# Reading a nanobody's interface with PUV_11520

The surface this nanobody covers on the UPF0235 protein PUV_11520 from Parachlamydia is built mostly from helices and their adjoining loops. It mixes aliphatic and aromatic side chains with lysines and asparagines, and extends to the end of the target chain.

Target sequence: MTLSQTTLAIKVIPNASRNAILGWENDELKMYIASVPEKGKANEAVIKFLAKFLGLRKQQIQIIRGETNRHKILQIEGIDKTKLIDYINKNMG

Starting nanobody (VHH, 115 residues): QLQLVESGGGLVQAGGSMRLSCAASRNVEYFVMGWHRQAPGKQRELVAKIHLGITNYADSVKGRFTISRDNTKNTVYLQMNSLKVEDTAVYYCAAQENILSGDYWGQGTQVTVSS

Folding the sequences together gives this model.
């Protein structure tokens, strides 16, 4: 059995009216997060939103770089990169 | 484990409207829910889908069809306006629970648009 994990580069725009995935920009997934720009709260909202979007548990998603930066690198357990990108592309608006 | 039942299909004149329903056997609030259709001799195609309020539509139905959901009834709707003969197909409800799951499919409901 293979233990899968992958990384995802994101750009977070906090203090938005809603959570949304906007698309790819410079190989980063750009997203709105409906949270005040306070770092801990924005990070919690990012993880919560992506967990719901992917249907994964919050513990499977960690910020591994850019904890205080709008440009972040996430580690996502239980999925490979190809499947992650395909699912995002199929389900973003 | 998840059952999807479509209803609301039938015969309608071109220019008319029709609403399809897809009743799920359990809560599907966080699922990717969609409508697909298959005309005779053609491949099944995505018509519309909704996930966490994000909607996506096939170009051929934009502006005419609206997908929506009522999570209190575990039901997804497809409102079809300005129907064309080309919309004639069997319409299928589909659900994907998460990134790791395959799709669940209903048995389909026939929509026939007469000129």
């Amino acid at each position: 059995m293979t233990l899968s994990q992958t990384t995802l580069a994101i750009k977070v725009i906090p203090n938005a009216s809603r959570n949304a995935i906007l698309g790819w920009e410079n190989d980063e997934l750009k997203m709105y997060i409906a949270s005040v720009p306070e770092k801990g709260k924005a990070n919690e909202a990012v993880i919560k939103f992506l967990a719901k979007f992917l249907g994964l548990r919050k513990q499977q998603i960690q910020i591994i770089r850019g904890e205080t930066n709008r440009h972040k690198i996430l580690q996502i357990e239980g999925i490979d990169k190809t499947k992650l990108i395909d699912y995002i592309n199929k389900n973003m608006g | 484990q998840l059952q999807l039942v479509e209803s609301g299909g039938g015969l309608v004149q071109a220019g008319g409207s029709m609403r399809l329903s897809c009743a799920a056997s359990r809560n599907v609030e966080y699922f990717v829910m969609g409508w697909h259709r298959q005309a005779p001799g053609k491949q099944r195609e995505l018509v519309a889908k909704i996930h966490l309020g994000i909607t996506n539509y096939a170009d051929s139905v934009k502006g005419r069809f609206t997908i929506s959901r009522d999570n209190t009834k575990n039901t997804v709707y497809l409102q079809m306006n300005s129907l064309k003969v080309e919309d004639t197909a069997v319409y299928y409800c589909a659900a994907q629970e998460n990134i790791l799951s395959g799709d669940y499919w209903g048995q389909g409901t026939q929509v026939t648009v007469s000129s």

All structures here are modelled, and every effect on binding is an estimate that no experiment has tested. Residues are numbered sequentially along each chain, not by an antibody scheme. Every mutation is in the binder, whose binding loops are CDR1, CDR2 and CDR3, and each variant is compared with the working design, the best so far.

## Gln96Leu

Q: What is the verdict on Gln96Leu: tighter, looser or the same binding?

A: Much looser, by prediction. Gln96 in CDR3 only grazes target Tyr87, yet with leucine the binder has no reliable placement. So light a contact does not explain the loss. Glutamine stays.

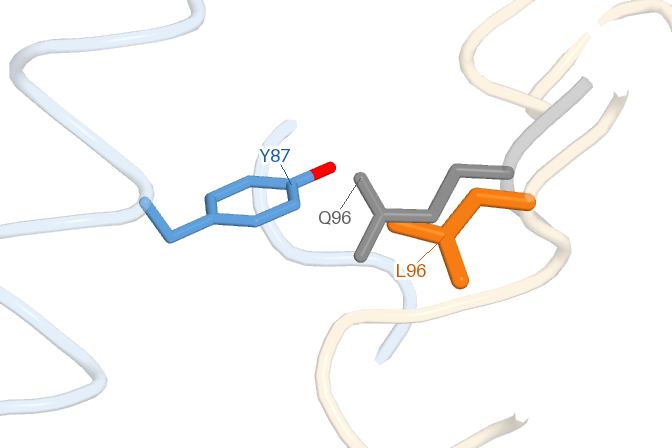
Gln96Leu beside target Tyr87, with the old side chain gray, the new one orange and target residues blue. The close-ups each come from a single predicted structure, whose polar contacts are dashed; only those that persist from model to model count as bonds in the text.

## Val32Tyr/Ile99Met

Q: How does Val32Tyr/Ile99Met affect recognition of the target?

A: Predicted recognition suffers badly. Val32 in CDR1 rests against target Asn91. Ile99 in CDR3 nestles among target Leu54, Leu56, Ile79, Lys83, Leu84 and Tyr87, and its backbone hydrogen-bonds to that of Leu54. The variant yields no convincing complex. Tyrosine may crowd its site, or unbranched methionine may fit this largely hydrophobic pocket poorly.

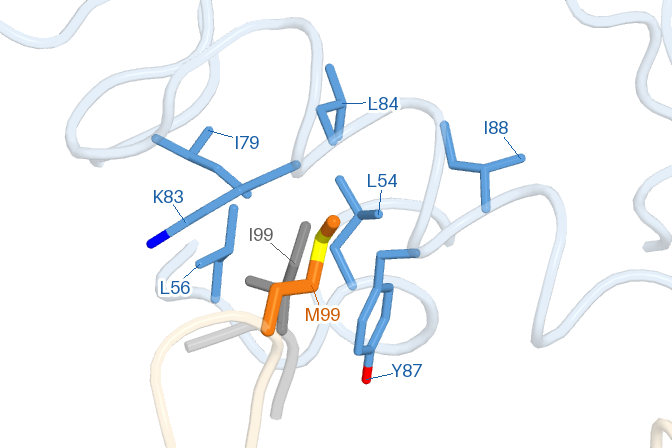
Ile99Met among target Leu54, Leu56, Ile79, Leu84 and Tyr87.

## Leu52Val/Asn98Met

Q: Does Leu52Val/Asn98Met raise, lower or preserve binding?

A: It lowers predicted binding sharply. Leu52 in CDR2 lies against target Lys52 and Phe53, and Asn98 in CDR3 against target Gly55. After mutation, the binder's position is uncertain. Valine may fall short, or methionine may be too long for the close approach to glycine.

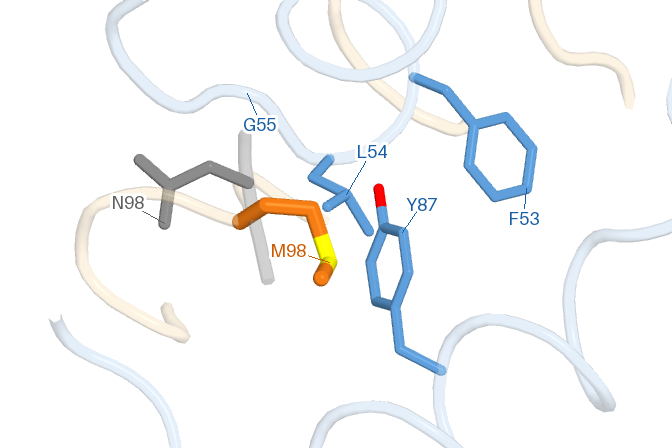
Asn98Met, overlaid on the earlier design's pose, near target Leu54, Gly55 and Tyr87.

## Ile54Leu

Q: Should Ile54Leu go into an affinity-maturation round?

A: No; it is predicted to undermine binding. Ile54 in CDR2 contacts target Met92, while the leucine variant cannot be placed with confidence. These side chains are alike in size and hydrophobicity, so the position of the branch probably matters.

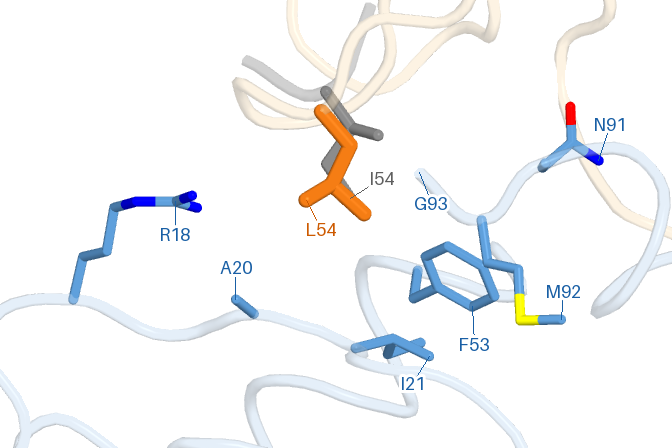
Ile54Leu near target Ile21, Phe53 and Met92.

## Asn56Gly/Ile99Thr

Q: What does Asn56Gly/Ile99Thr do to the interaction?

A: It greatly loosens the modelled interaction. Asn56 in CDR2 only brushes target Met92, whereas Ile99 fills the pocket, and no dependable arrangement emerges without them. Threonine's hydroxyl may suit those oily surroundings poorly, though glycine could also make CDR2 too flexible.

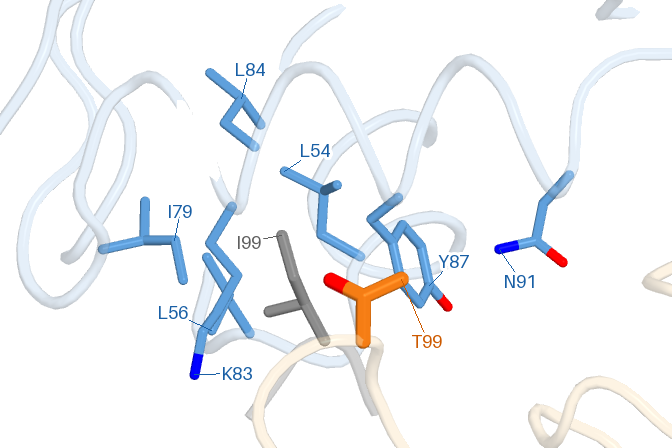
Ile99Thr, overlaid on the earlier design's pose, among target Leu54, Leu56, Ile79 and Tyr87.

## Asn98Gln/Leu100Tyr

Q: Is binding tighter, looser or the same with Asn98Gln/Leu100Tyr?

A: Far looser, the prediction says. Asn98 and Leu100 flank Ile99 in CDR3, touching target Gly55 and Ile79 respectively. Enlarging both leaves the binding geometry unresolved, perhaps because either one crowds the rim of the pocket.

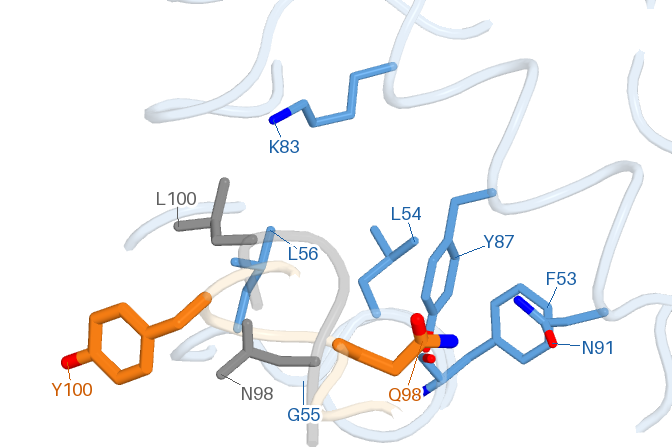
Asn98Gln/Leu100Tyr, overlaid on the earlier design's pose, near target Gly55, Leu56, Lys83 and Tyr87.

## Asn98Ser

Q: Can you help work out what Asn98Ser does to recognition?

A: Predicted recognition improves. Serine sits against target Gly55 just as asparagine does, so the contacts alone do not explain the gain. A smaller side chain may fit more easily against the target's backbone. Ser98 joins the working design.

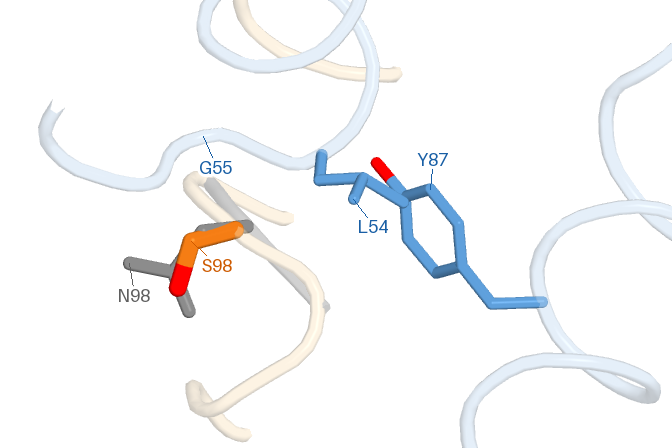
Asn98Ser beside target Leu54, Gly55 and Tyr87.

## Ile99Asp

Q: Is binding raised, lowered or preserved by Ile99Asp?

A: Computed binding is lowered drastically. Isoleucine occupies the hydrophobic pocket, but the aspartate variant finds no credible seat on the target. The likely cost is stripping water from a charged group to bury it among leucines.

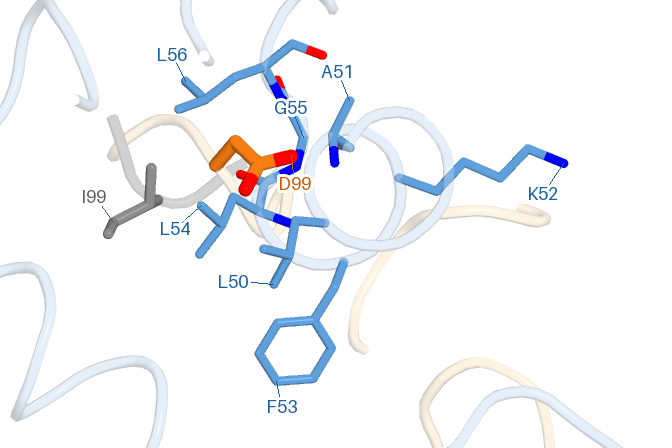
Ile99Asp, overlaid on the earlier design's pose, near target Phe53, Leu54, Gly55 and Leu56.

## Leu52Trp/Glu97Lys

Q: Does Leu52Trp/Glu97Lys belong in an affinity-maturation round?

A: No; it is expected to undermine binding severely. Leu52 leans on target Lys52 and Phe53, and Glu97 in CDR3 skims target Gly55. The variant gives no trustworthy complex. Tryptophan may be too bulky, or the added positive charge may be unwelcome near the target's lysines.

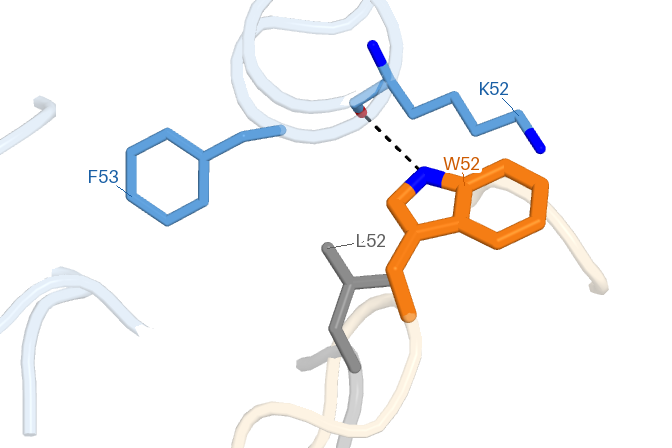
Leu52Trp beside target Lys52 and Phe53.

## Leu52Tyr

Q: What happens to the interaction with Leu52Tyr?

A: It loosens in the model. Tyrosine keeps leucine's contacts with target Lys52 and Phe53 and reaches Phe49, while binder Tyr30 gains a hydrogen bond to target Lys52. These additions do not account for the decline, and they show that more contact need not mean a better design. Leucine stays.

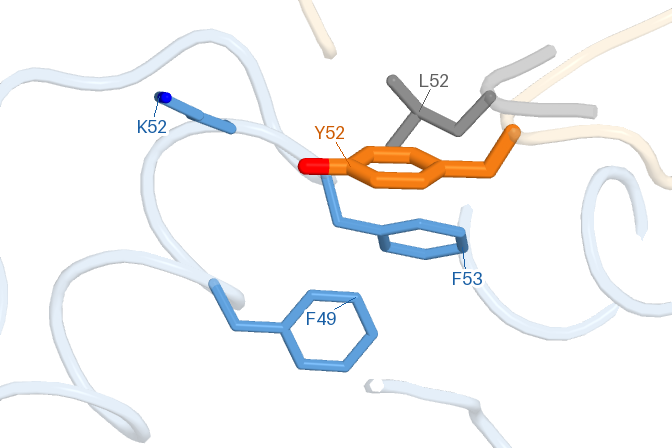
Leu52Tyr beside target Phe49, Lys52 and Phe53.

## Ile99Gln

Q: Your verdict on Ile99Gln: tighter, looser or the same?

A: Much looser, as computed. Isoleucine's fit in the pocket gives way to an uncertain placement. Glutamine is neutral, so charge is not needed to spoil this site; polarity or a different shape seems to be enough.

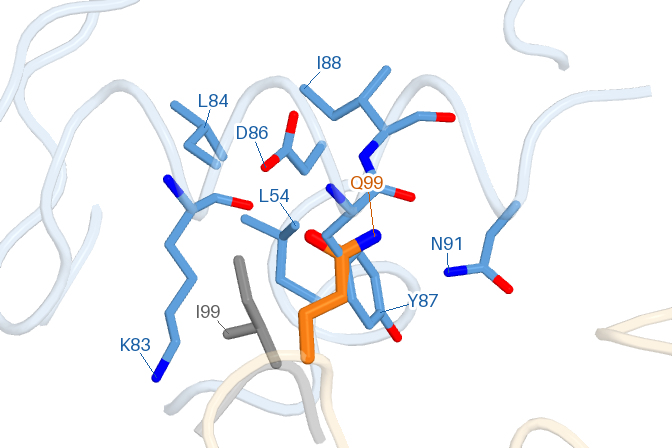
Ile99Gln, overlaid on the earlier design's pose, near target Leu54, Lys83, Leu84 and Tyr87.

## Tyr30Glu/Asn56Leu

Q: How well does the binder recognise the target after Tyr30Glu/Asn56Leu?

A: Predicted recognition looks essentially the same. In CDR1, Glu30 keeps tyrosine's contact with target Lys52 and adds a salt bridge. Asn56 only grazes target Lys90, Met92 and Gly93, whereas leucine settles against Asn91 and Gly93. A salt bridge exposed to water often contributes little, which may apply here. Neither mutation is kept.

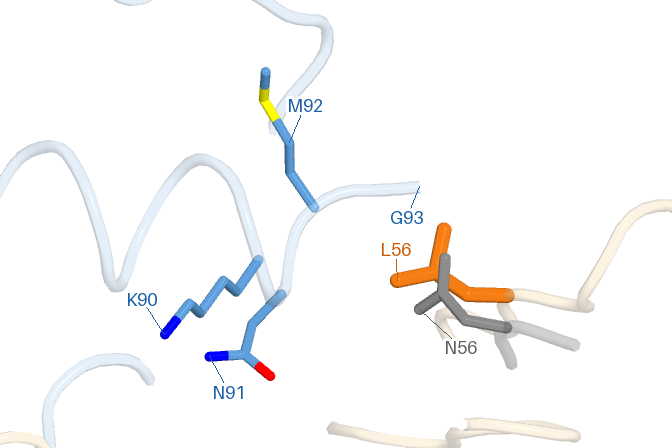
Asn56Leu near target Lys90, Asn91, Met92 and Gly93.

## Tyr30Asn/Val32Ala

Q: Does Tyr30Asn/Val32Ala raise, lower or preserve binding?

A: It raises predicted binding. Asn30 gives up most of tyrosine's contact with target Lys52. Ala32, like valine in the working design, scarcely reaches target Tyr87 and Asn91.

The new contacts appear in CDR2: binder His51 and Asn56 hydrogen-bond to the backbones of target Phe53 and Lys90 respectively, and binder Ile54 meets target Ile21. Binder Lys49 loses its hydrogen bonds to target Lys90 and Asn91. Smaller CDR1 side chains may let the binder settle differently, though neither mutation can be credited alone. Both are carried forward.

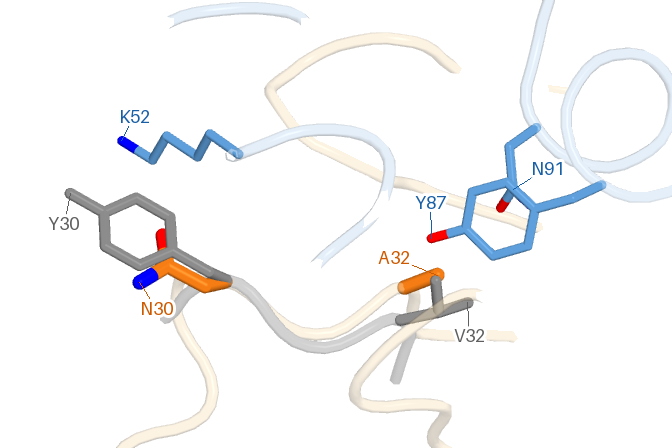
Tyr30Asn/Val32Ala near target Lys52, Tyr87 and Asn91.

## Asn56Lys

Q: Should Asn56Lys be taken into affinity maturation?

A: Yes; it is predicted to boost binding. Asparagine bonds to the backbone of target Lys90 and touches Met92. Lysine instead bonds to the backbone of target Asn89 and lies along Lys90, Met92 and Gly93. Its long hydrocarbon stem probably supplies packing, while its amino group suits the free carbonyls at a helix end. Lys56 enters the working design.

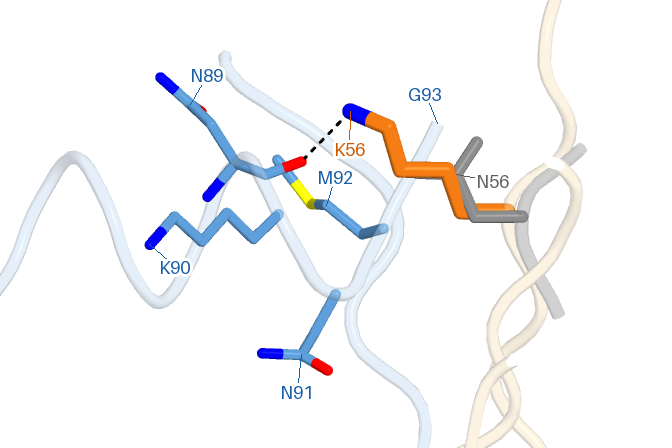
Asn56Lys near target Asn89, Lys90, Met92 and Gly93.

## Lys49Asn/Lys56Ile

Q: What does Lys49Asn/Lys56Ile do to the interaction?

A: It loosens the predicted interaction greatly. In CDR2, Asn49 hydrogen-bonds to target Asn91 and the Lys90 backbone, residues that Lys49 only brushes. Ile56 keeps target Met92 and Gly93 but loses the Asn89 bond and the Lys90 contact.

Elsewhere, binder His51 meets target Asn91 and binder Asp103 forms a salt bridge with target Lys90, while binder Leu52 and Ile54 part from target Phe49 and Phe53 respectively. The gains apparently cannot offset the lost packing and backbone bond. Both lysines stay.

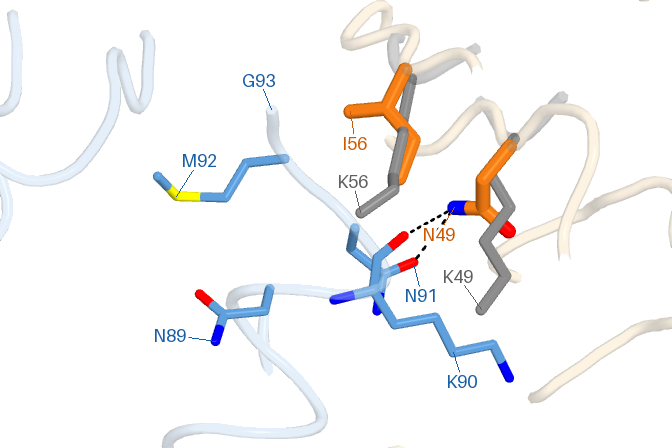
Lys49Asn/Lys56Ile near target Asn89, Lys90, Asn91, Met92 and Gly93.

## Lys56Asn/Ser98Asn

Q: Tighter, looser or the same: where does Lys56Asn/Ser98Asn fall?

A: Looser, by prediction. Asn56 retains only target Gly93 among lysine's partners, while Asn98 touches target Gly55 as serine does. The result agrees with the earlier separate gains from Lys56 and Ser98, and both are retained.

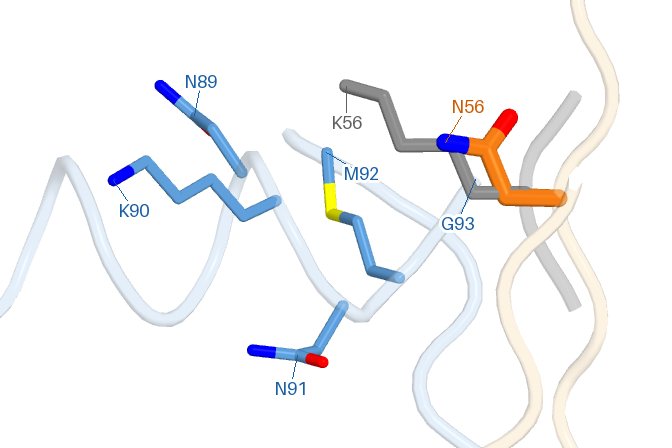
Lys56Asn near target Asn89, Lys90, Met92 and Gly93.

## Thr55Lys/Lys56Leu

Q: What should we expect Thr55Lys/Lys56Leu to do to recognition?

A: Modelled recognition suffers. Thr55 in CDR2 lightly touches target Met92 and Gly93, but Lys55 makes no consistent contact. Leu56 keeps only target Gly93, although binder Lys49 regains its bond to the target's Lys90 backbone. A lysine next door seems unable to stand in for Lys56.

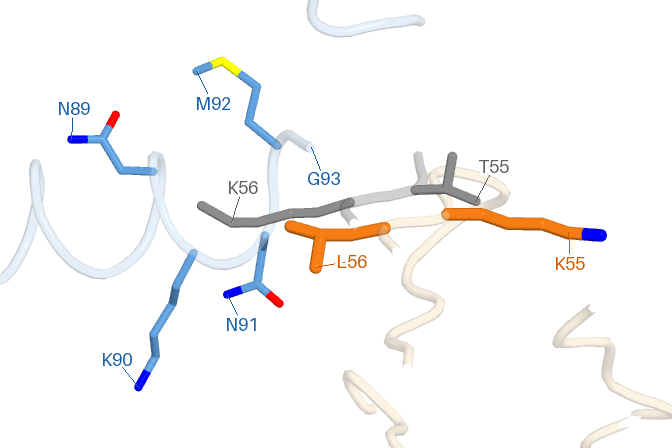
Thr55Lys/Lys56Leu near target Asn89, Lys90, Met92 and Gly93.

## Asn30Leu/Ile99Thr

Q: Is binding raised, lowered or preserved by Asn30Leu/Ile99Thr?

A: Predicted binding drops steeply. Asn30 merely skims target Lys52, while Ile99 sits in the pocket, and the variant has no reliable bound arrangement. Threonine is the likelier cause, given the other mutations at that position, but it is never tested alone.

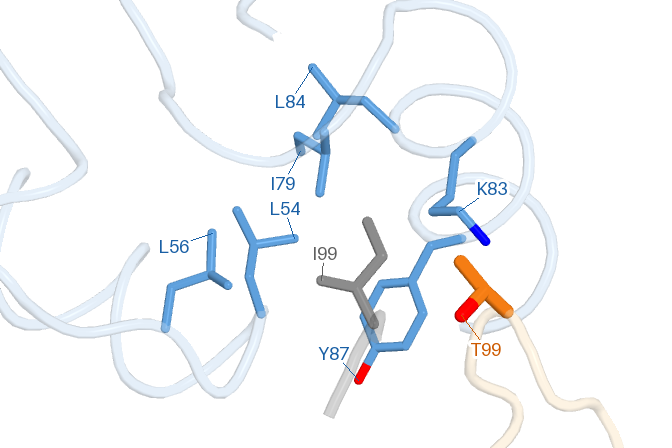
Ile99Thr, overlaid on the earlier design's pose, among target Leu54, Leu56, Ile79, Leu84 and Tyr87.

## What this target wants from a binder

The best design in the series carries Tyr30Asn/Val32Ala/Asn56Lys/Asn98Ser. Its predicted binding is far better than that of the start, and its interface is modelled with confidence.

Final sequence: QLQLVESGGGLVQAGGSMRLSCAASRNVENFAMGWHRQAPGKQRELVAKIHLGITKYADSVKGRFTISRDNTKNTVYLQMNSLKVEDTAVYYCAAQESILSGDYWGQGTQVTVSS

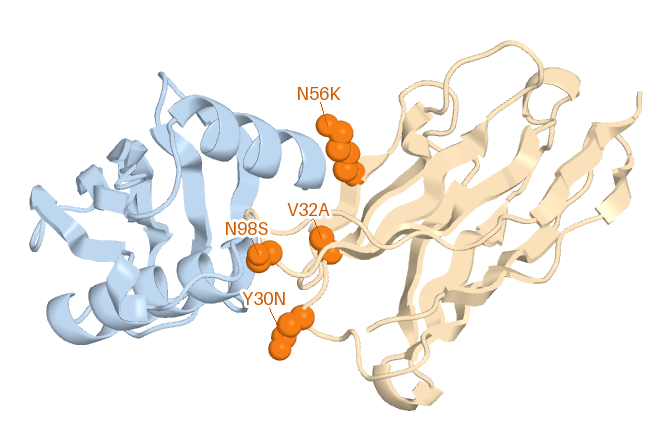
The whole final complex, with the target pale blue, the binder pale orange and side chains that differ from the start as orange spheres.

In CDR3, the predictions favor isoleucine at position 99, filling the pocket of target Leu54, Leu56, Ile79, Lys83, Leu84 and Tyr87 and pairing with the Leu54 backbone. Around it they favor a small Ser98 against target Gly55, and keeping Gln96 by target Tyr87. Binder Leu100 covers target Leu56 and Ile79.

In CDR2, they favor Leu52 against target Phe49, Lys52 and Phe53, and Ile54 against target Ile21, Phe53 and Met92, with binder His51 bonded to the target's Phe53 backbone. Binder position 56 does best with a long lysine reaching the backbone of target Asn89. In CDR1, the smaller Asn30 and Ala32 are favored as a pair.

The predictions argue against polar or charged residues at binder position 99, large aromatics at 52, leucine at 54 or 96, and giving up the lysine at 56. An added hydrogen bond or salt bridge is not by itself a reason to keep a mutation.